# Modelled changes to a nanobody against a transferrin-binding protein B-type beta barrel domain

The target is a transferrin-binding protein B C-lobe/N-lobe beta barrel domain-containing protein from a candidate division KSB1 bacterium; the sequence shown may be one domain of it.

Target sequence: MKGFTLFLMLALAAMVGCSSENPFEAQPQNDSLENSASLEKRGKKEVSIKGSFETTFQFIPLVCIDPLSGTPVDCGTAGAIPVVVSTPFTGVGRLSHLGRSTVASEQTVDFTKTPPELTGTDEFTAANGDKLFATHSGVSGVPDAQGNVTFSGEYIFTGGTGKFKGASGSAEFTGTANLATNKGEFSLRGKIKYKKSDHDRDCDDDD

The binder is a nanobody, numbered sequentially along the chain shown.

Starting nanobody, the first reference: DVQLQASGGGSVQAGGSLRLSCVASQNASGLLYIGWYRQVPGSQRERVALIDSIRIDYAGSVEGRFTISRDNAKNSIYLQMNNLKPEDSAVYYCRAYSARFYWGQGTQVTVSS

Every structure and every outcome below was computed, not measured, so experiments could disagree with them.

Mutant 1. Gly30Asp + Phe101Arg was predicted to make the nanobody bind the target worse, so the starting sequence remained the reference. Gly30 sits in CDR1 and Phe101 in CDR3. The two changes put an acidic side chain where there had been none and a basic one in place of an aromatic ring. Neither the reference nor the mutant could be placed on the target with any reliability, so no contacts were available to explain the result, and the two changes could not be judged separately.

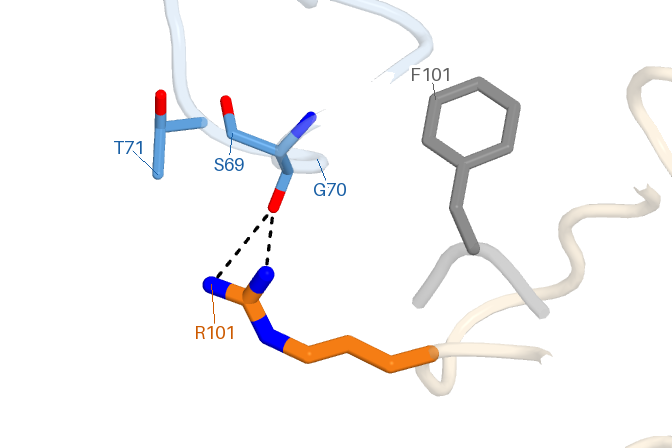
Close-up of Phe101Arg, with the old side chain in gray, the new one in orange and target residues Ser69, Gly70 and Thr71 in blue; the old binder is laid onto the new pose. These views use one predicted model apiece and draw its polar contacts as dashes; a bond that most other predictions lack is treated as absent in the text.

Mutant 2. With Tyr33Phe made, recognition of the target was predicted to deteriorate, and the reference was kept. Residue 33 lies in CDR1. The change removes only the hydroxyl group of the tyrosine and leaves the aromatic ring. The loss may mean that the hydroxyl was useful, but neither model gave a dependable placement, so the contacts could not confirm this.

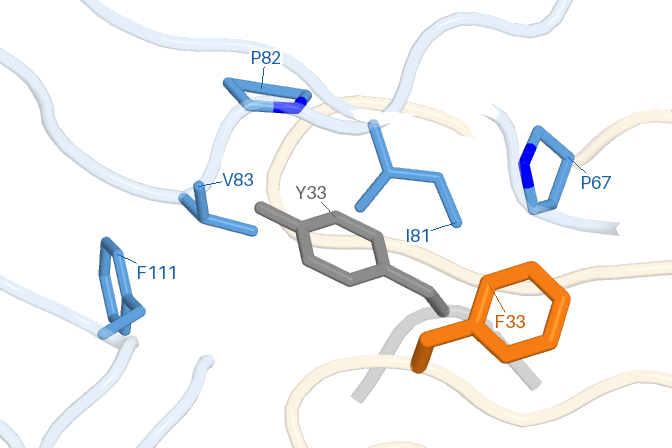
Close-up of Tyr33Phe, drawn with target residues Pro67, Ile81, Pro82, Val83 and Phe111.

Mutant 3. The affinity of the Ala99Leu mutant was estimated to be lower than that of the reference, which therefore stood. Ala99 is a small residue in CDR3, and leucine is bulkier and more greasy. Crowding is one possible reason for the loss. It remained a guess, because the position of the side chain against the target was uncertain both before and after the change.

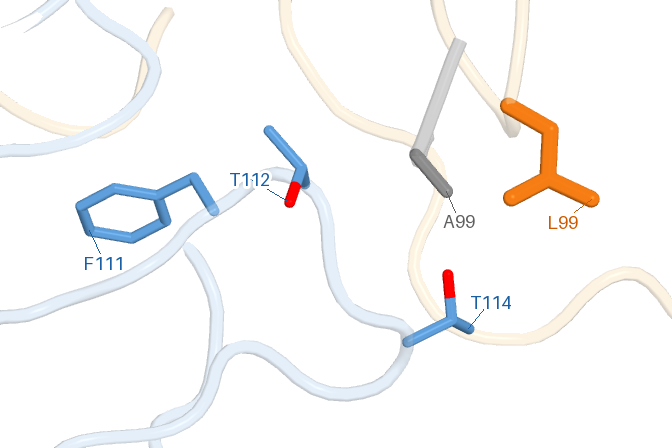
Close-up of Ala99Leu, drawn with target residues Phe111, Thr112 and Thr114.

Mutant 4. For Tyr33Asp, the predicted-affinity flag read "down", and the reference did not change. This mutant returned to position 33 in CDR1, this time replacing the whole aromatic ring with a short, negatively charged side chain. An acid cannot offer the broad nonpolar surface of a tyrosine, which may be why it did worse. Again, no trustworthy contacts were available on either side of the comparison.

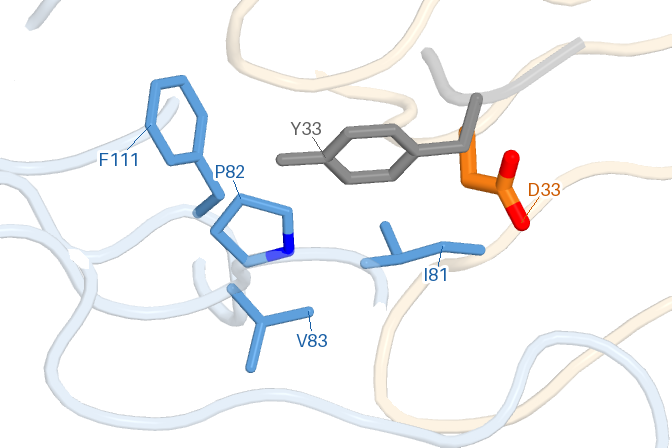
Close-up of Tyr33Asp, drawn with target residues Ile81, Pro82, Val83 and Phe111.

Mutant 5. Given Ser53Trp, the nanobody was expected to surpass the reference in binding the target, and the mutant became the new reference. Residue 53 is in CDR2. The serine had no dependable placement, whereas the tryptophan was modelled against Phe59, Phe111, Pro143 and Leu179 of the target. Those four residues are all nonpolar, so a large aromatic side chain is a plausible match for them.

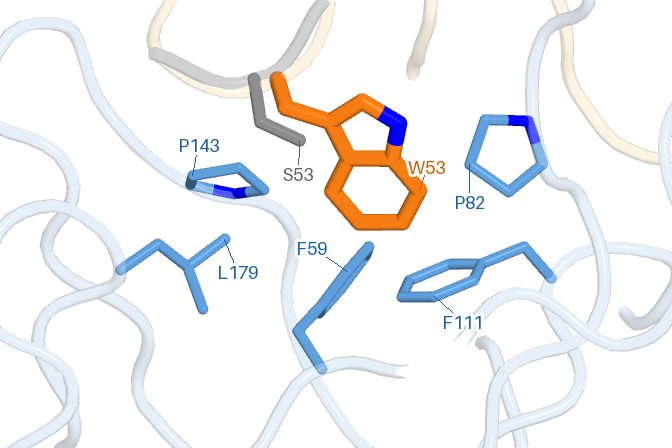
Close-up of Ser53Trp, drawn with target residues Phe59, Pro82, Phe111, Pro143 and Leu179.

Mutant 6. When Tyr97Ser was applied, contact with the target was expected to weaken greatly, and the Trp53 reference was retained. In that reference, Tyr97 of CDR3 lay against target residues Ile65 and Val83. The serine that replaced it could not be placed with confidence. A small polar side chain has little to offer two greasy residues, which probably accounts for much of the large predicted loss.

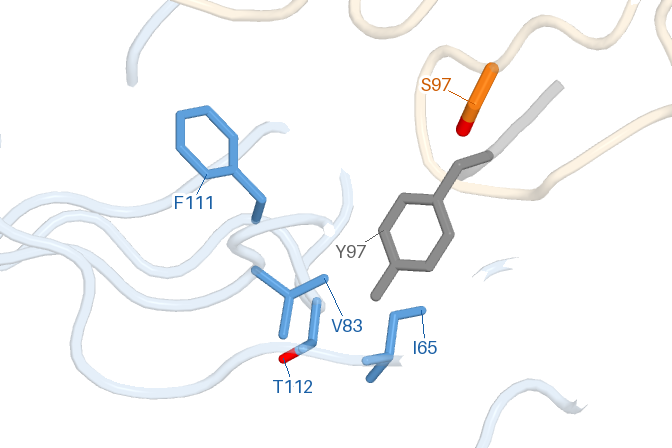
Close-up of Tyr97Ser, drawn with target residues Ile65, Val83, Phe111 and Thr112.

Mutant 7. Phe101Leu was predicted to make the nanobody bind the target far better, and it was carried forward into the reference. In CDR3, Phe101 had touched Ile65, Pro67 and Ile81 of the target. Leu101 kept the first two and exchanged Ile81 for Gly70, while the binder's Tyr97 gained contact with Phe111. A smaller nonpolar side chain may simply fit better here, although such modest shifts do not fully explain so large a gain.

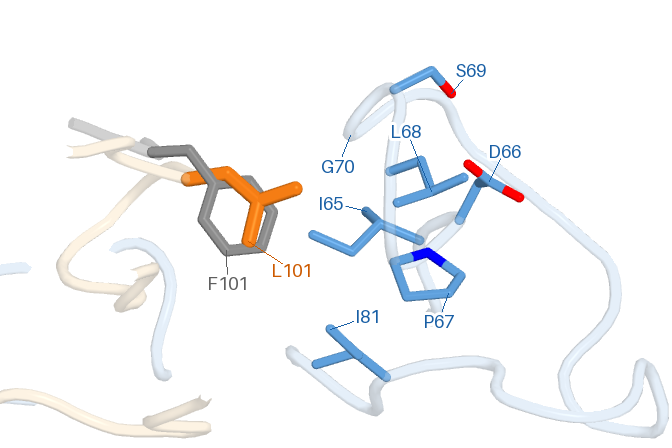
Close-up of Phe101Leu, drawn with target residues Ile65, Asp66, Pro67, Leu68, Ser69, Gly70 and Ile81.

Mutant 8. With Tyr33Phe made in this newer reference, recognition was predicted to deteriorate, so the change was not kept. Tyr33 had rested on Ile81 and Pro82 of the target, and its side chain had hydrogen-bonded to the backbone of Pro82. Phe33 held no lasting contact. Elsewhere on the binder, Leu32 lost Phe111 and Val142, and Trp53 lost Leu179. Trp53 did gain packing on Pro82 and a hydrogen bond to its backbone, and Asn72 gained one to the backbone of Pro143. The missing hydroxyl is the likeliest cause, since it was the only group removed.

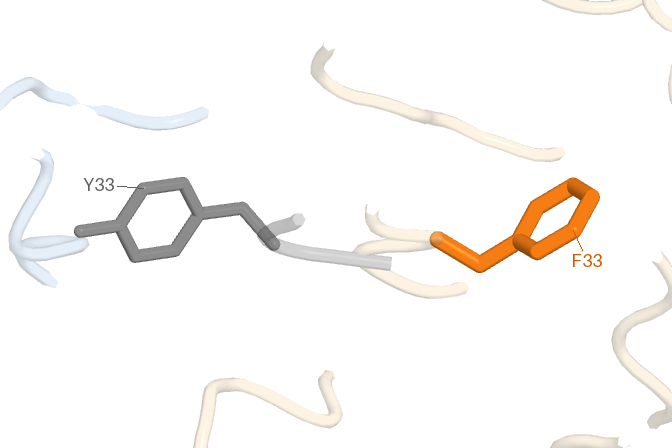
Close-up of Tyr33Phe in the newer reference, with the old binder laid onto the new pose and no target residue close enough to be drawn.

Mutant 9. The affinity of the Arg95Tyr mutant was estimated to be higher than that of the reference, so Tyr95 was carried forward. Arg95, in CDR3, had hydrogen-bonded to the backbone of the target's Pro67; Tyr95 packed against that proline instead. Three framework residues of the binder also gained contacts: Tyr37 with Pro67, Arg45 with Leu68 and Arg47 with Ala78. In exchange, Ala99 lost Thr112, Leu101 lost Gly70 and Trp103 lost Leu68. An aromatic ring generally sits well against proline, which may have outweighed the lost hydrogen bond.

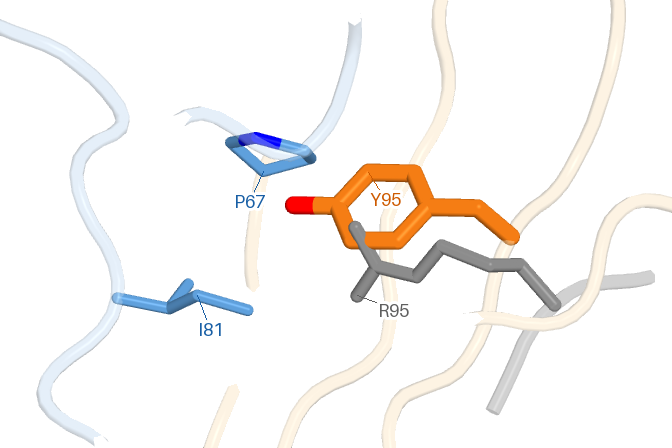
Close-up of Arg95Tyr, drawn with target residues Pro67 and Ile81.

Mutant 10. For Trp53Ser + Ile54Pro, the predicted-affinity flag read "up", and both changes entered the reference. Both residues are in CDR2, and the first change restored the serine of the starting sequence. Trp53 had touched Phe59, Pro143, Gly147 and Leu179 of the target; Ser53 kept only Pro143. Ile54 had met Ala180 alone, whereas Pro54 reached Gln146, Gly147, Leu179 and Ala180. Trp103 of the binder also gained packing on Pro67 and Leu68 and a hydrogen bond to the backbone of Pro67. The wider contact of the proline may have made up for the lost tryptophan, but the changes were made together, so neither can be credited alone.

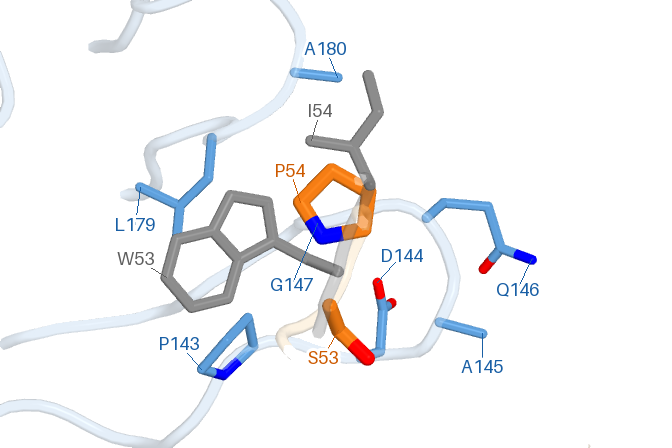
Close-up of Trp53Ser + Ile54Pro, drawn with target residues Pro143, Asp144, Ala145, Gln146, Gly147, Leu179 and Ala180.

Mutant 11. Given Tyr33His, the nanobody was expected to fall short of the reference in binding the target, and the reference was unchanged. His33 still packed on Ile81 and Pro82 and still hydrogen-bonded to the backbone of Pro82. The differences lay elsewhere on the binder: Leu50 moved from Ile81 to Gly79, Pro54 lost Gln146, and Tyr97 lost its hydrogen bond to the backbone of Phe111. Histidine's smaller, more polar ring may support its neighbours less well, but its own contacts do not explain the loss.

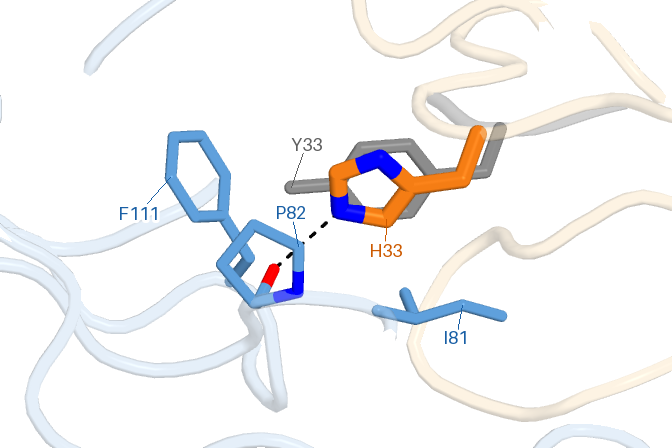
Close-up of Tyr33His, drawn with target residues Ile81, Pro82 and Phe111.

Mutant 12. When Tyr33Phe was applied to the current reference, contact with the target was expected to weaken greatly, and tyrosine stayed. Phe33 kept Ile81 and Pro82 and even added Phe111, but the hydrogen bond to the backbone of Pro82 was gone. Among the binder's other residues, Leu32 lost Val142, Pro54 lost Gln146, and Leu50 exchanged Ile81 for Gly79. Asp52 gained Pro82, and Asn72 gained a hydrogen bond to the backbone of Pro143. Since the ring remained well packed, the lost hydroxyl is again the natural suspect.

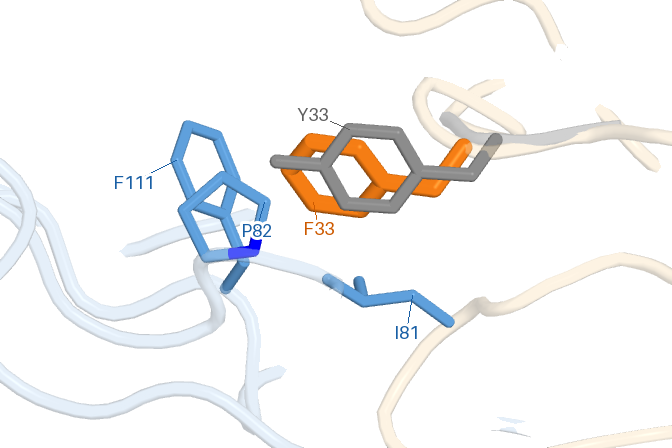
Close-up of Tyr33Phe in the current reference, drawn with target residues Ile81, Pro82 and Phe111.

Mutant 13. Gly30Met was predicted to make the nanobody bind the target about as well as before, so the reference was not replaced. Gly30, in CDR1, made only slight contact with the target's Val142, and the much longer methionine did no more. The neighbouring Leu32 lost its own packing on Val142. The side chain at position 30 probably lies too far toward the edge of the interface to matter much.

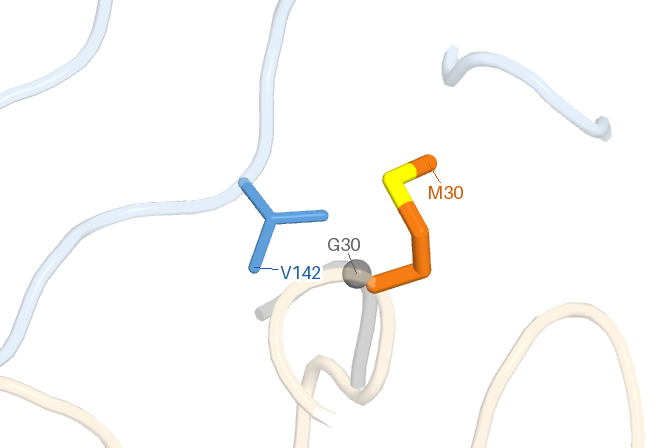
Close-up of Gly30Met, drawn with target residue Val142.

Mutant 14. With Ala99Met made, recognition of the target was predicted to deteriorate sharply, and alanine was kept. Ala99, in CDR3, had only grazed Phe111, Thr112, Lys113 and Thr114 of the target. Met99 packed firmly on Thr112, yet the binder's Arg47 lost Ala78, and Pro54 lost Gln146 and Gly147. The larger side chain may have pushed the nanobody out of its better position, so that one local contact was gained at the expense of others.

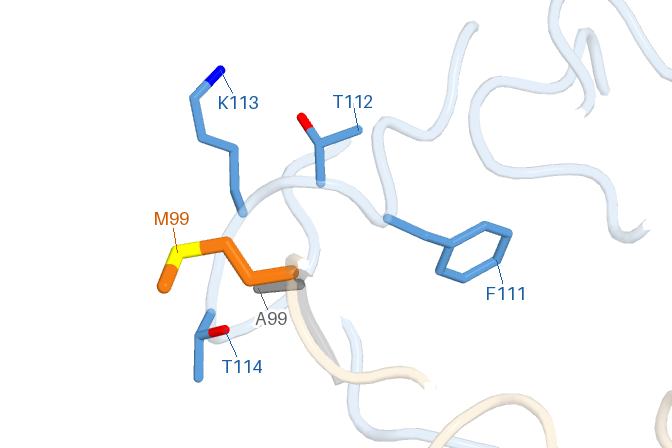
Close-up of Ala99Met, drawn with target residues Phe111, Thr112, Lys113 and Thr114.

Mutant 15. The affinity of the Tyr33Asn mutant was estimated to be lower than that of the reference, which was retained. Asn33 still touched Ile81 but lost both the packing on Pro82 and the hydrogen bond to its backbone. In the rest of the binder, Leu32 lost Val142 and Pro143, and Leu50 shifted from Ile81 to Gly79. Asparagine is polar but small and has no ring, so it probably could not cover the same nonpolar surface.

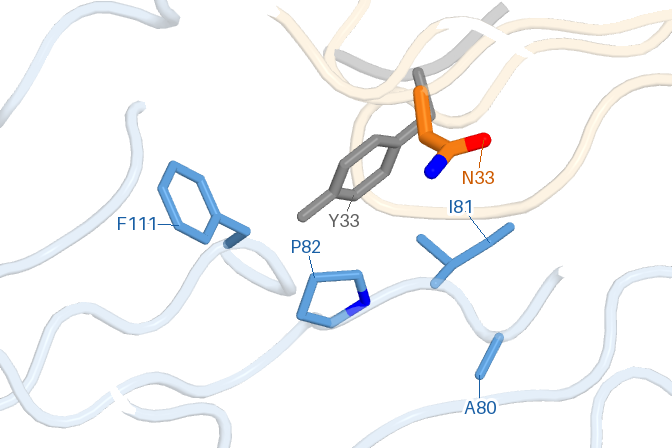
Close-up of Tyr33Asn, drawn with target residues Ala80, Ile81, Pro82 and Phe111.

Mutant 16. For Tyr97Asp, the predicted-affinity flag read "down", and by a wide margin, so the reference stood. By this stage Tyr97 packed on Ile65, Ile81, Val83 and Phe111 of the target, and its side chain hydrogen-bonded to the backbone of Phe111. Asp97 had no reliable placement at all. A negative charge among such greasy residues is an unfavorable exchange, which likely explains the loss.

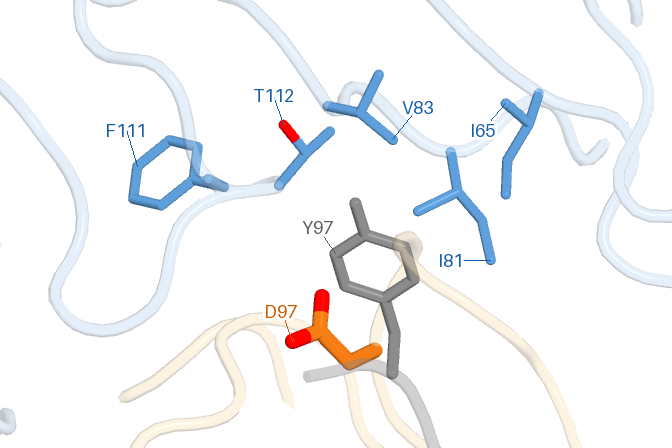
Close-up of Tyr97Asp, drawn with target residues Ile65, Ile81, Val83, Phe111 and Thr112.

Mutant 17. Given Ser29Phe + Tyr33Trp, the nanobody was expected to fall far short of the reference in binding the target, and neither change was kept. Both positions are in CDR1. Ser29 had made slight contact with Val142, and Phe29 made none that lasted. Trp33 packed on Ile81, Pro82 and Phe111 but lost the hydrogen bond to the backbone of Pro82. Other binder residues also lost contacts: Arg47 with Ala78, Leu50 with Ile81 and Ser53 with Pro143. The added bulk may have disturbed the fit, though the pair does not show which change did more harm.

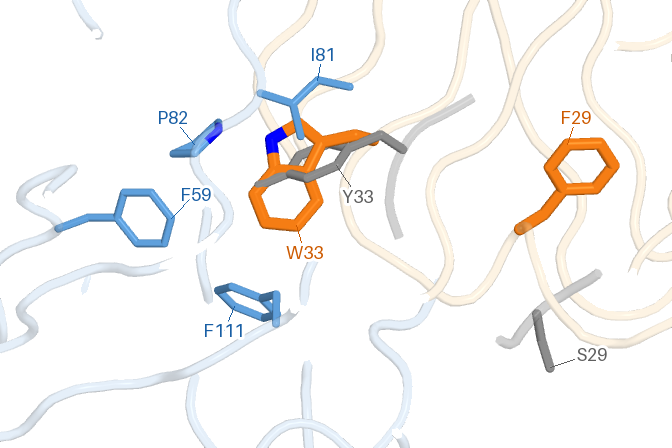
Close-up of Ser29Phe + Tyr33Trp, drawn with target residues Phe59, Ile81, Pro82 and Phe111.

Mutant 18. When Tyr95His + Tyr97Val was applied, contact with the target was expected to weaken greatly, and the reference was left as it was. Both residues are in CDR3. Tyr95 had packed on Pro67, while Tyr97 had held Ile65, Ile81, Val83 and Phe111 along with the hydrogen bond to the backbone of Phe111. Neither replacement could be placed dependably. Losing two aromatic tyrosines at once probably removed much of the anchoring, but the share due to each is unknown.

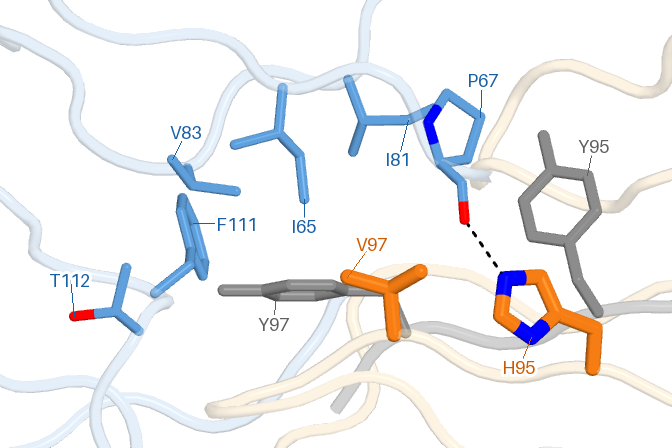
Close-up of Tyr95His + Tyr97Val, drawn with target residues Ile65, Pro67, Ile81, Val83, Phe111 and Thr112.

The best nanobody overall was the reference set by mutant 10. It differs from the starting sequence by Ile54Pro, Arg95Tyr and Phe101Leu, with Ser53 back to its original identity, and it was predicted to bind far better than the start.

Final nanobody: DVQLQASGGGSVQAGGSLRLSCVASQNASGLLYIGWYRQVPGSQRERVALIDSPRIDYAGSVEGRFTISRDNAKNSIYLQMNNLKPEDSAVYYCYAYSARLYWGQGTQVTVSS

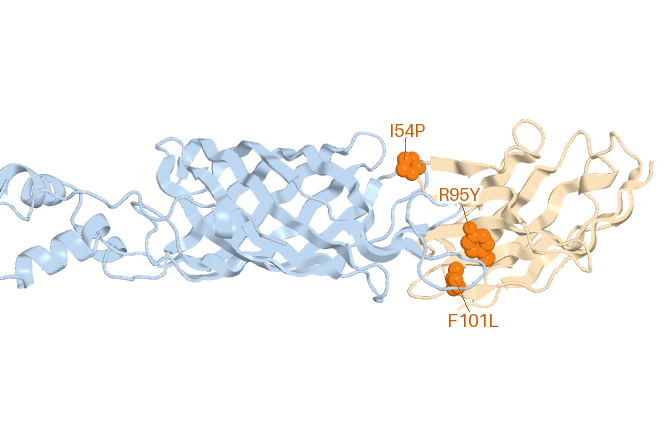
The whole final complex, with the target in pale blue, the binder in pale orange and the side chains that differ from the start shown as orange spheres.

What this target wants from a binder, according to the predictions, is a mostly nonpolar surface with a few well-placed hydrogen bonds. Position 97 favored tyrosine, which covers Ile65, Ile81, Val83 and Phe111 and bonds to the backbone of Phe111. Serine and aspartate there were both far worse, and valine failed too, though alongside another change. Position 33 also favored tyrosine, for its ring on Ile81 and Pro82 and its bond to the backbone of Pro82. Phenylalanine, histidine, asparagine and aspartate all lost ground, as did tryptophan in a pair.

Near Pro67, tyrosine was preferred to arginine at position 95, and leucine to phenylalanine at position 101. In CDR2, tryptophan at position 53 helped early on, but serine there together with Pro54 did better later; the separate value of each remains open. Position 99 should stay small, since leucine and methionine both hurt. Position 30 tolerated methionine without benefit, so it offers little to work with. The changes to avoid are charged or small polar side chains at positions 33 and 97, and extra bulk at position 99.